# Designing a minibinder for a strand-rich surface of a bacterial thermonuclease

A protein surface built largely from β-strands poses an awkward chemical problem. Exposed backbone groups and charged side chains are already well served by water, so a binder must compensate for the hydration it removes while also fitting the nonpolar groups between them. The target here, a bacterial thermonuclease family protein, presents such a surface, bordered by loops and helical residues. The binder is an 88-residue minibinder.

Target sequence: MSLTLTSVTSVADTRFQGKAVRVLDGDTIEVLADGNRNVRVRLANIDAPEKTQPFGQKSKEHLIDLVAGKNVEVIDVGGDQYGRRIGRILVDGQEANVEQVRSGLAWVYSRYNHDGQLPSLENTARSQRIGLWVDPKPQAPWEFRRGQK

Starting binder sequence: MLKKKLRKKTQKISPKLERTLVRVAMAVFGVNAPVSEFNEEEKKYYKLIKDYFKKEGVFLEVEDGKLSDEEFEFILEVLYEFLEELEQ

All structures and binding effects described here are computed estimates, and experiments would be needed to confirm them. Each mutant is compared with the reference, the best design up to that point. Substitutions are always in the binder and are carried forward only where stated.

## 1. Y80A

Y80A truncates Tyr80, a residue of the binder's third helix that has no persistent contact with the target. The mutant's predicted binding roughly parallels that of the reference, so the starting design stays. Ala80 makes no lasting contact either, and although binder Phe74 ceases to rest against target Arg22, the tyrosine seems to contribute little.

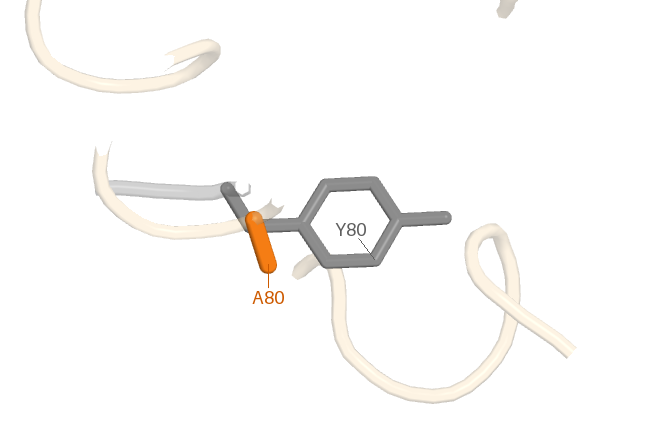
Close-up of Y80A with the old side chain in gray and the new in orange; target residues, blue in close-ups, are too distant to be drawn here. In every panel, a dashed line is a polar contact in that particular model; the text counts only contacts that most of the models share.

## 2. E56K+F74Y

E56K+F74Y alters Glu56, which forms a salt bridge from the second helix to target Arg22, and Phe74, which lies against target Val21 and Arg22. Carrying both substitutions, the binder is expected to be weaker than the reference. No reliable bound arrangement emerges. Lysine may repel the arginine, or the tyrosine hydroxyl may be costly to bury, but the effects cannot be separated.

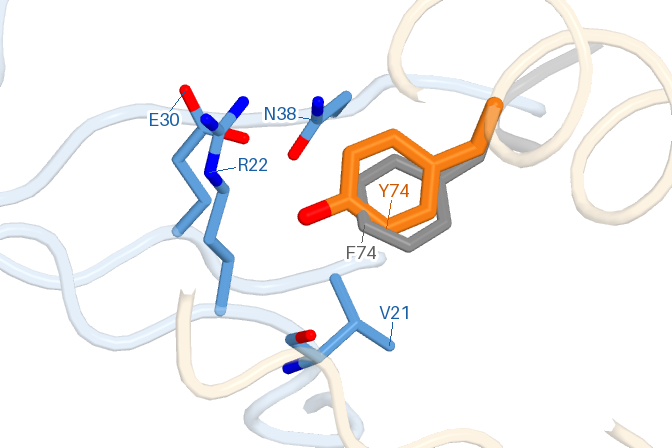
F74Y, with the mutant laid onto the earlier design's pose, beside target Val21, Arg22, Glu30 and Asn38.

## 3. V58I+E70S

V58I+E70S enlarges Val58, a loop residue resting on target Arg22, and shortens Glu70, which meets target Leu32 and Asn36 from the third helix. The pair is predicted to make the binder bind better, and this mutant becomes the reference.

Both new residues keep those contacts, and Ser70 adds a hydrogen bond to Asn36 involving the backbone, while the salt bridge from binder Glu56 to Arg22 is lost. Isoleucine may cover the arginine's aliphatic stem more fully, and serine may allow a closer approach to the target's loop. Either could account for the gain.

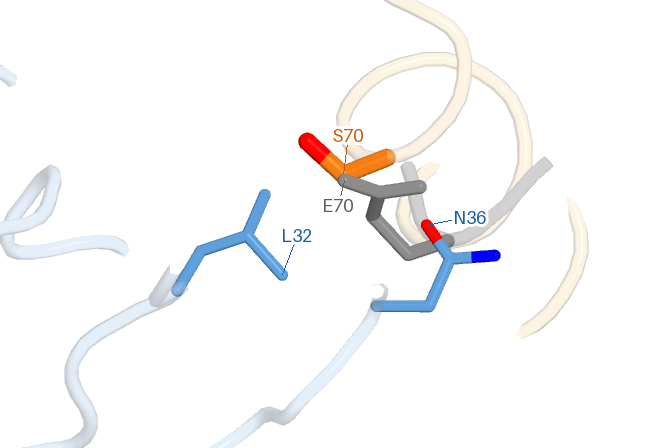
E70S beside target Leu32 and Asn36.

## 4. I58W+E73R

I58W+E73R replaces Ile58, which lies on target Arg22, and Glu73, which only grazes target Asn36. The modelled complex appears far less stable than the reference. The binder cannot be placed with confidence. The indole may be too bulky for the space beside Arg22, although the charge reversal at position 73 could also contribute.

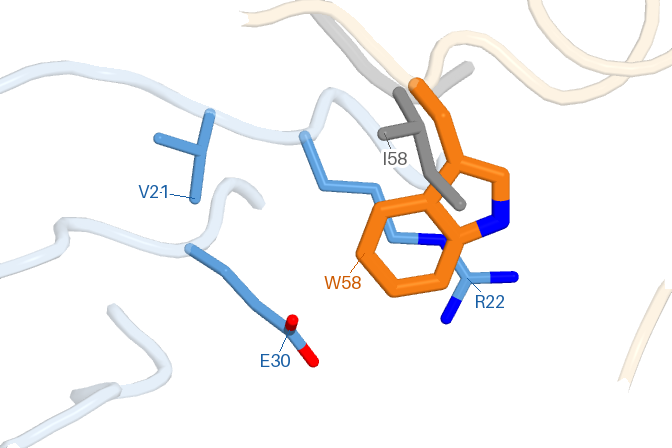
I58W with target Val21, Arg22 and Glu30.

## 5. K55E+I58L

K55E+I58L reverses the charge of Lys55, in marginal contact with target Lys60, and exchanges Ile58, against target Arg22, for its isomer. In predicted binding, the mutant greatly underperforms the reference, and its position on the target is uncertain. Leucine lacks the β-branching of valine and isoleucine, which may help hold this loop extended, but K55E could equally be responsible.

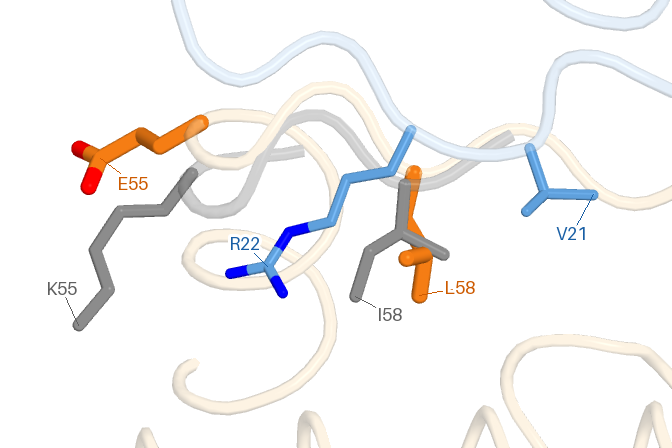
K55E+I58L with target Val21 and Arg22.

## 6. F38L+E63P

F38L+E63P changes two loop residues: Phe38, which has no sustained target contact, and Glu63, which brushes target Lys19. With these substitutions, the binder is predicted to be stronger than the reference, and both are carried forward. Neither Leu38 nor Pro63 engages the target consistently, so the contacts do not explain the gain. Proline might stiffen its loop, or leucine might improve the binder's internal packing.

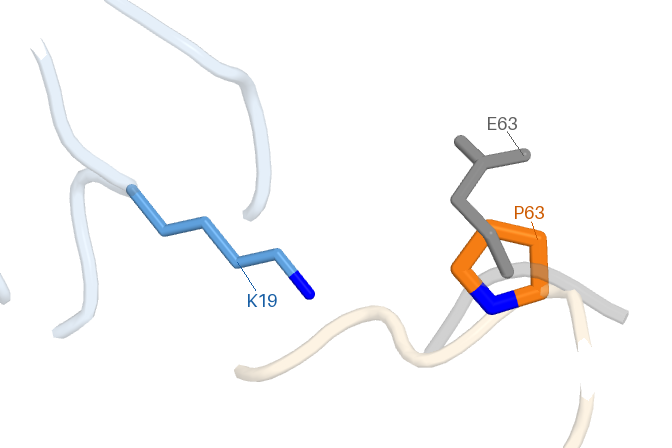
E63P near target Lys19.

## 7. F59Y+E71K

F59Y+E71K affects Phe59, which pairs its backbone with target Val21 and sets its ring against target Ile64 and Ala68, and Glu71, which in the reference forms a salt bridge with target Lys19. The substitutions are computed to make binding far worse, and no dependable model of the complex results. Lysine probably turns an attraction into a repulsion, while the added hydroxyl may suit the nonpolar patch poorly.

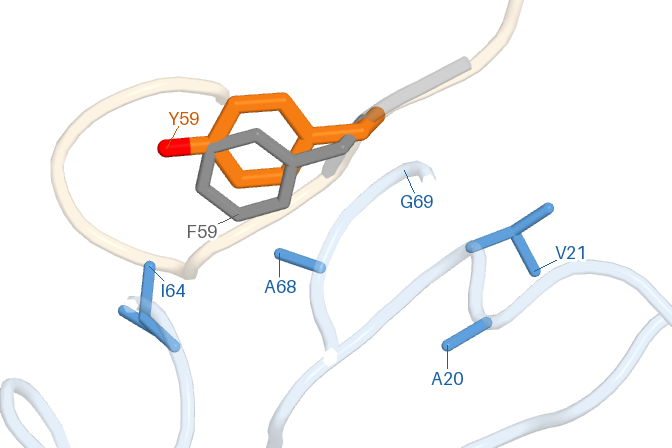
F59Y among target Ala20, Val21, Ile64, Ala68 and Gly69.

## 8. I58R

I58R introduces a positive charge where Ile58 rests on target Arg22. The predicted complex appears much less stable than the reference, with no well-defined binding mode. Here the loss belongs to position 58 alone. Repulsion between arginines is plausible, but a preference for a compact, β-branched hydrophobic residue would also fit the tryptophan and leucine mutants.

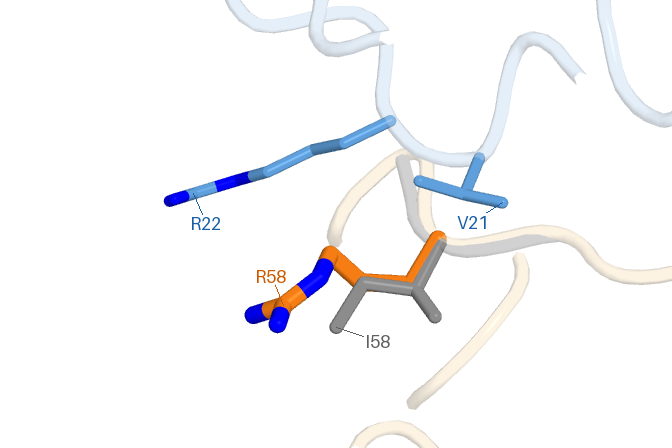
I58R beside target Val21 and Arg22.

## 9. E71D

E71D removes one methylene from Glu71, the salt-bridge partner of target Lys19. The mutant's computed binding underperforms that of the reference. Asp71 still forms the bridge, so charge alone seems insufficient. Glutamate's longer reach may let the pair meet with better geometry or less strain.

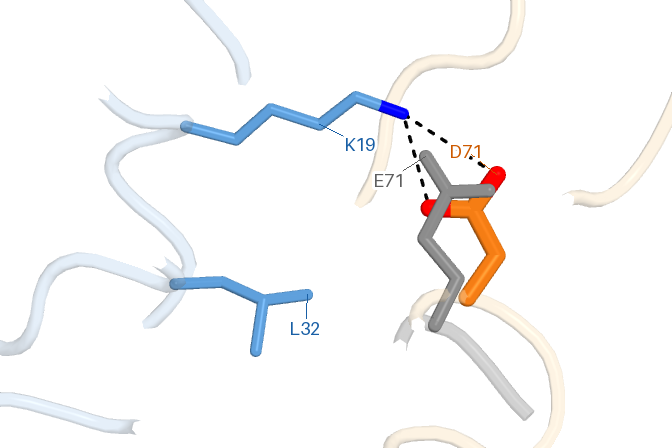
E71D with target Lys19 and Leu32.

## 10. G57P+E77T

G57P+E77T replaces Gly57, whose backbone hydrogen-bonds to that of target Val23, and Glu77, at the fringe of target Asn38. Carrying this pair, the binder is expected to be weaker than the reference.

Pro57 loses the hydrogen bond and only skims target Val21 and Arg22, Thr77 has no steady partner, and the binder shifts. Its Phe59 gains contact with target Val21 and its Phe74 with Asn38, but its Glu81 approaches the like charge of target Glu30. Binder Glu61 loses its hold on target Lys19 and Gly69, and the bridge from binder Glu71 to Lys19 breaks. Proline, conformationally restricted and lacking an amide hydrogen, plausibly upsets the backbone pairing, though its effect is not isolated.

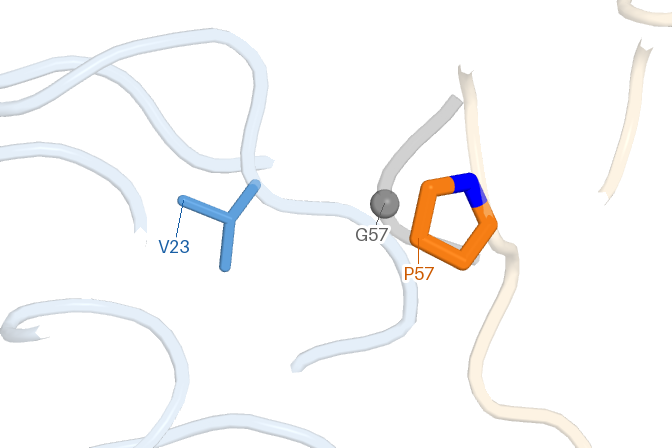
G57P next to target Val23.

## 11. F74M

F74M exchanges the ring of Phe74, which now covers target Val21 and Leu32, for a flexible thioether chain. This substitution is predicted to make the binder bind far worse. Its new contacts cannot be assigned reliably. Together with the tyrosine-containing mutant, the result suggests that this patch favors a flat, rigid and wholly nonpolar side chain.

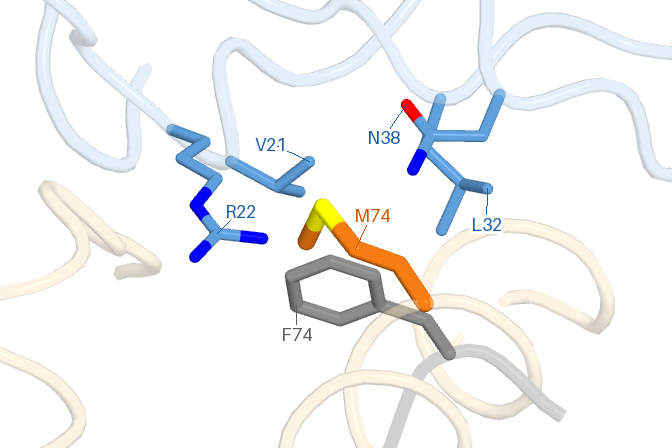
F74M, with the mutant laid onto the earlier design's pose, beside target Val21, Arg22, Leu32 and Asn38.

## 12. F59L+E71L

F59L+E71L puts leucine in place of both Phe59, which contacts target Val21, Ile64 and Ala68, and Glu71, which pairs with target Lys19. The computed complex appears far less stable than the reference, and its geometry is unresolved. Leu71 cannot form a salt bridge, and Leu59 may cover less of the nonpolar patch than a ring does. Their shares of the loss are unknown.

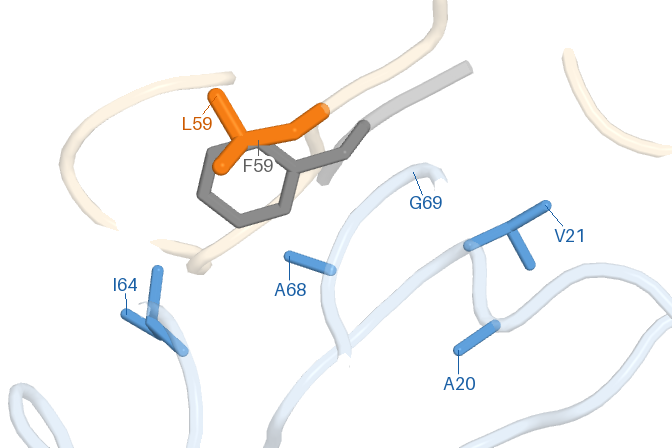
F59L among target Ala20, Val21, Ile64, Ala68 and Gly69.

## 13. E71Y

E71Y places a neutral aromatic residue where Glu71 bridges to target Lys19. The mutant's predicted binding falls far short of that of the reference. Tyr71 leans on target Leu32 instead, and the backbone hydrogen bond between binder Glu61 and Lys19 also disappears. The new packing apparently cannot replace the ion pair, which may also help position the neighboring loop.

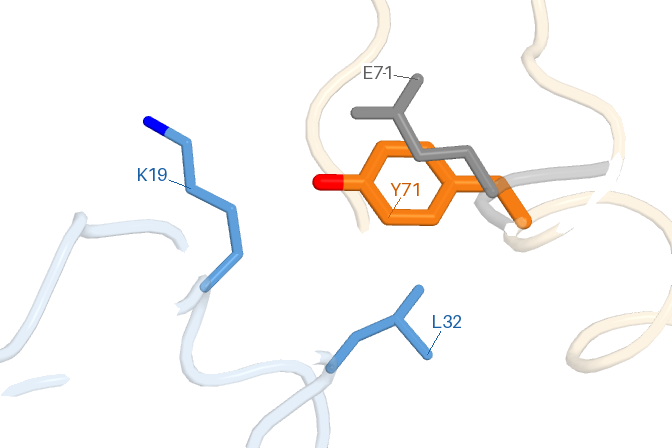
E71Y with target Lys19 and Leu32.

## 14. E61V

E61V changes Glu61, a loop residue that makes a backbone hydrogen bond with target Lys19 and lies against target Gly69. Carrying valine, the binder is expected to be stronger than the reference, and the substitution is retained. Val61 makes the same contacts, so these alone do not explain the improvement. Valine may favor an extended backbone, and it should cost less than a carboxylate to shield from water.

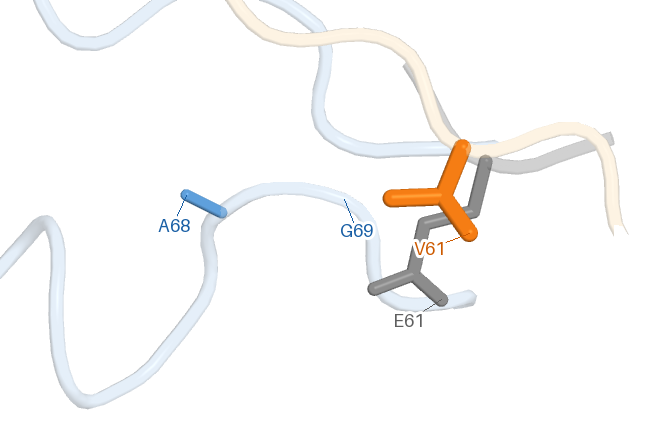
E61V beside target Ala68 and Gly69.

## 15. E81W

E81W replaces Glu81, which reaches from the third helix to form a salt bridge with target Arg22. The substitution is computed to make binding much worse. Trp81 finds no lasting contact with the target, so the likely cause is the loss of an ion pair with no packing in return.

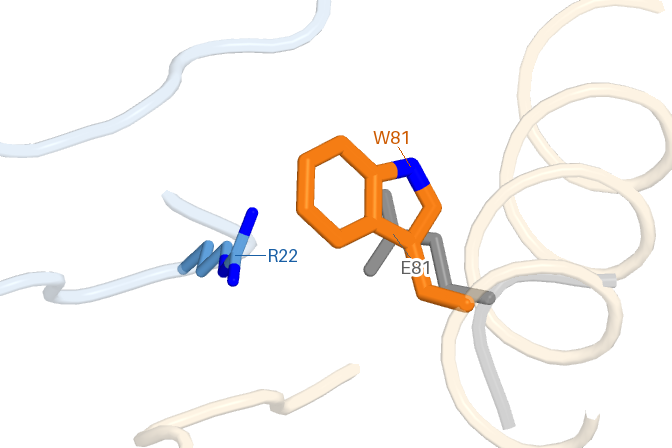
E81W near target Arg22.

## 16. E71L+E77V

E71L+E77V substitutes nonpolar residues for Glu71, the partner of target Lys19, and Glu77, which lightly touches target Asn38. The modelled complex appears far less stable than the reference, and no trustworthy placement of the binder is found. Loss of the Lys19 bridge would fit the other mutants lacking an acid at position 71, although valine could also weaken the helix.

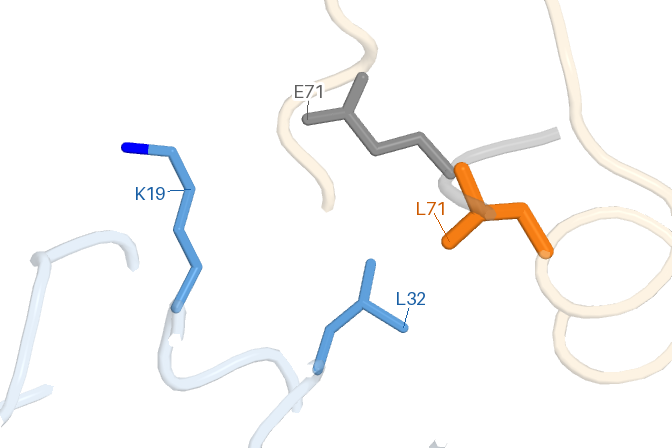
E71L with target Lys19 and Leu32.

## 17. G57V+E77F

G57V+E77F adds bulk at Gly57, paired with the backbone of target Val23, and at Glu77, just within reach of target Asn38. In predicted binding, the mutant underperforms the reference by a wide margin. The interface is too uncertain to describe. Valine may crowd the target or restrict a backbone conformation open to glycine, but a role for Phe77 cannot be excluded.

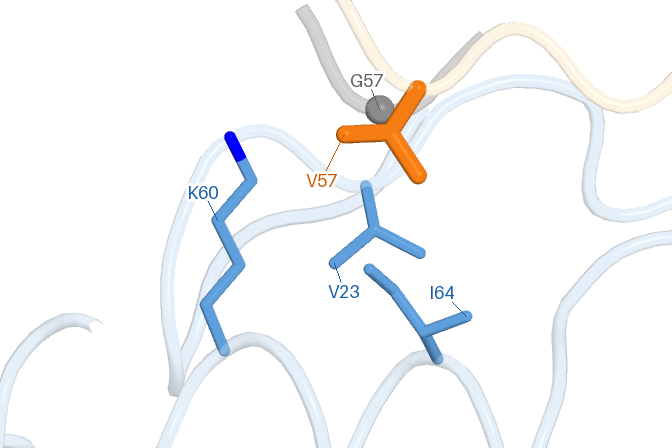
G57V with target Val23, Lys60 and Ile64.

## 18. G57T+E81S

G57T+E81S modifies Gly57, the backbone partner of target Val23, and Glu81, the ionic partner of target Arg22. Carrying both substitutions, the binder is predicted to be far weaker than the reference.

Thr57 keeps the backbone pairing, adds a hydrogen bond to the Val23 backbone and touches target Lys60 and Ile64, whereas Ser81 has no stable contact. As with E81W, the missing salt bridge could explain the loss, although threonine might also strain the loop despite its added contacts.

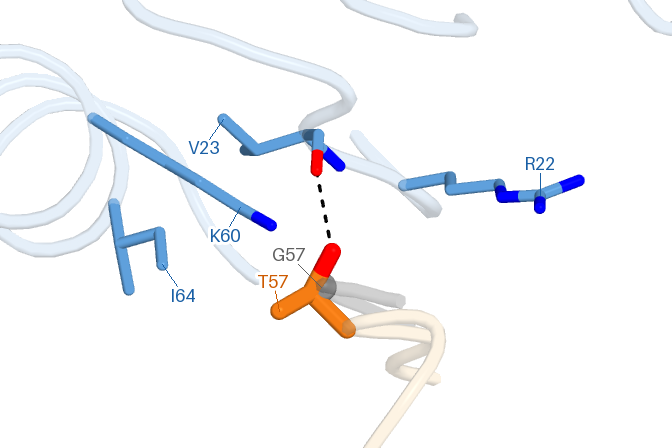
G57T with target Arg22, Val23, Lys60 and Ile64.

## The resulting design and what the target favors

The best design carries F38L+V58I+E61V+E63P+E70S. It is predicted to bind far better than the starting design, and its interface is modelled with confidence.

Final binder sequence: MLKKKLRKKTQKISPKLERTLVRVAMAVFGVNAPVSELNEEEKKYYKLIKDYFKKEGIFLVVPDGKLSDSEFEFILEVLYEFLEELEQ

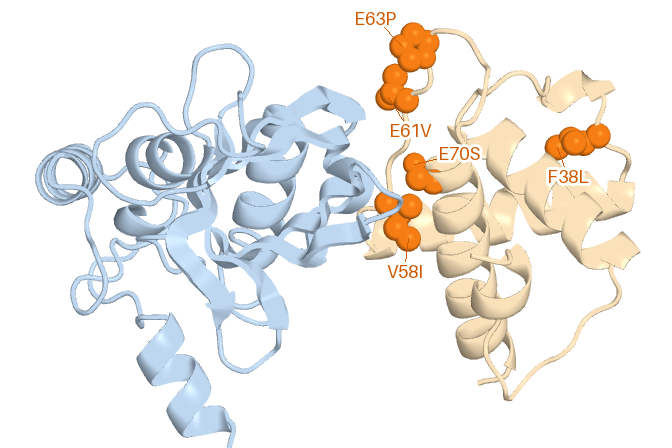
The whole final complex, with the target in pale blue, the binder in pale orange and the side chains that differ from the start as orange spheres.

The predictions favor a binder loop that runs alongside the target's strand, with Gly57, Phe59 and Val61 making backbone hydrogen bonds to target Val23, Val21 and Lys19, respectively. Compact, β-branched hydrophobic residues appear to suit position 58, over target Arg22, and position 61, against target Gly69. Glycine at 57 and phenylalanine at 59, whose ring covers target Ile64 and Ala68, are the safest choices, though their replacements come only in double mutants.

On the third helix, the predictions favor phenylalanine at 74 over target Val21 and Leu32, and glutamates at 71 and 81 opposite target Lys19 and Arg22. Serine at 70 fits beside target Leu32 and Asn36, although its benefit is not separated from that of Ile58. From the second helix, Lys55 makes a backbone hydrogen bond with target Lys60, and Glu56 again bridges to Arg22 in the final model. The predictions argue against removing the acids at 71 and 81, shortening the one at 71, replacing the ring at 74 with a flexible chain, and placing positive charge or, probably, much more bulk at 58.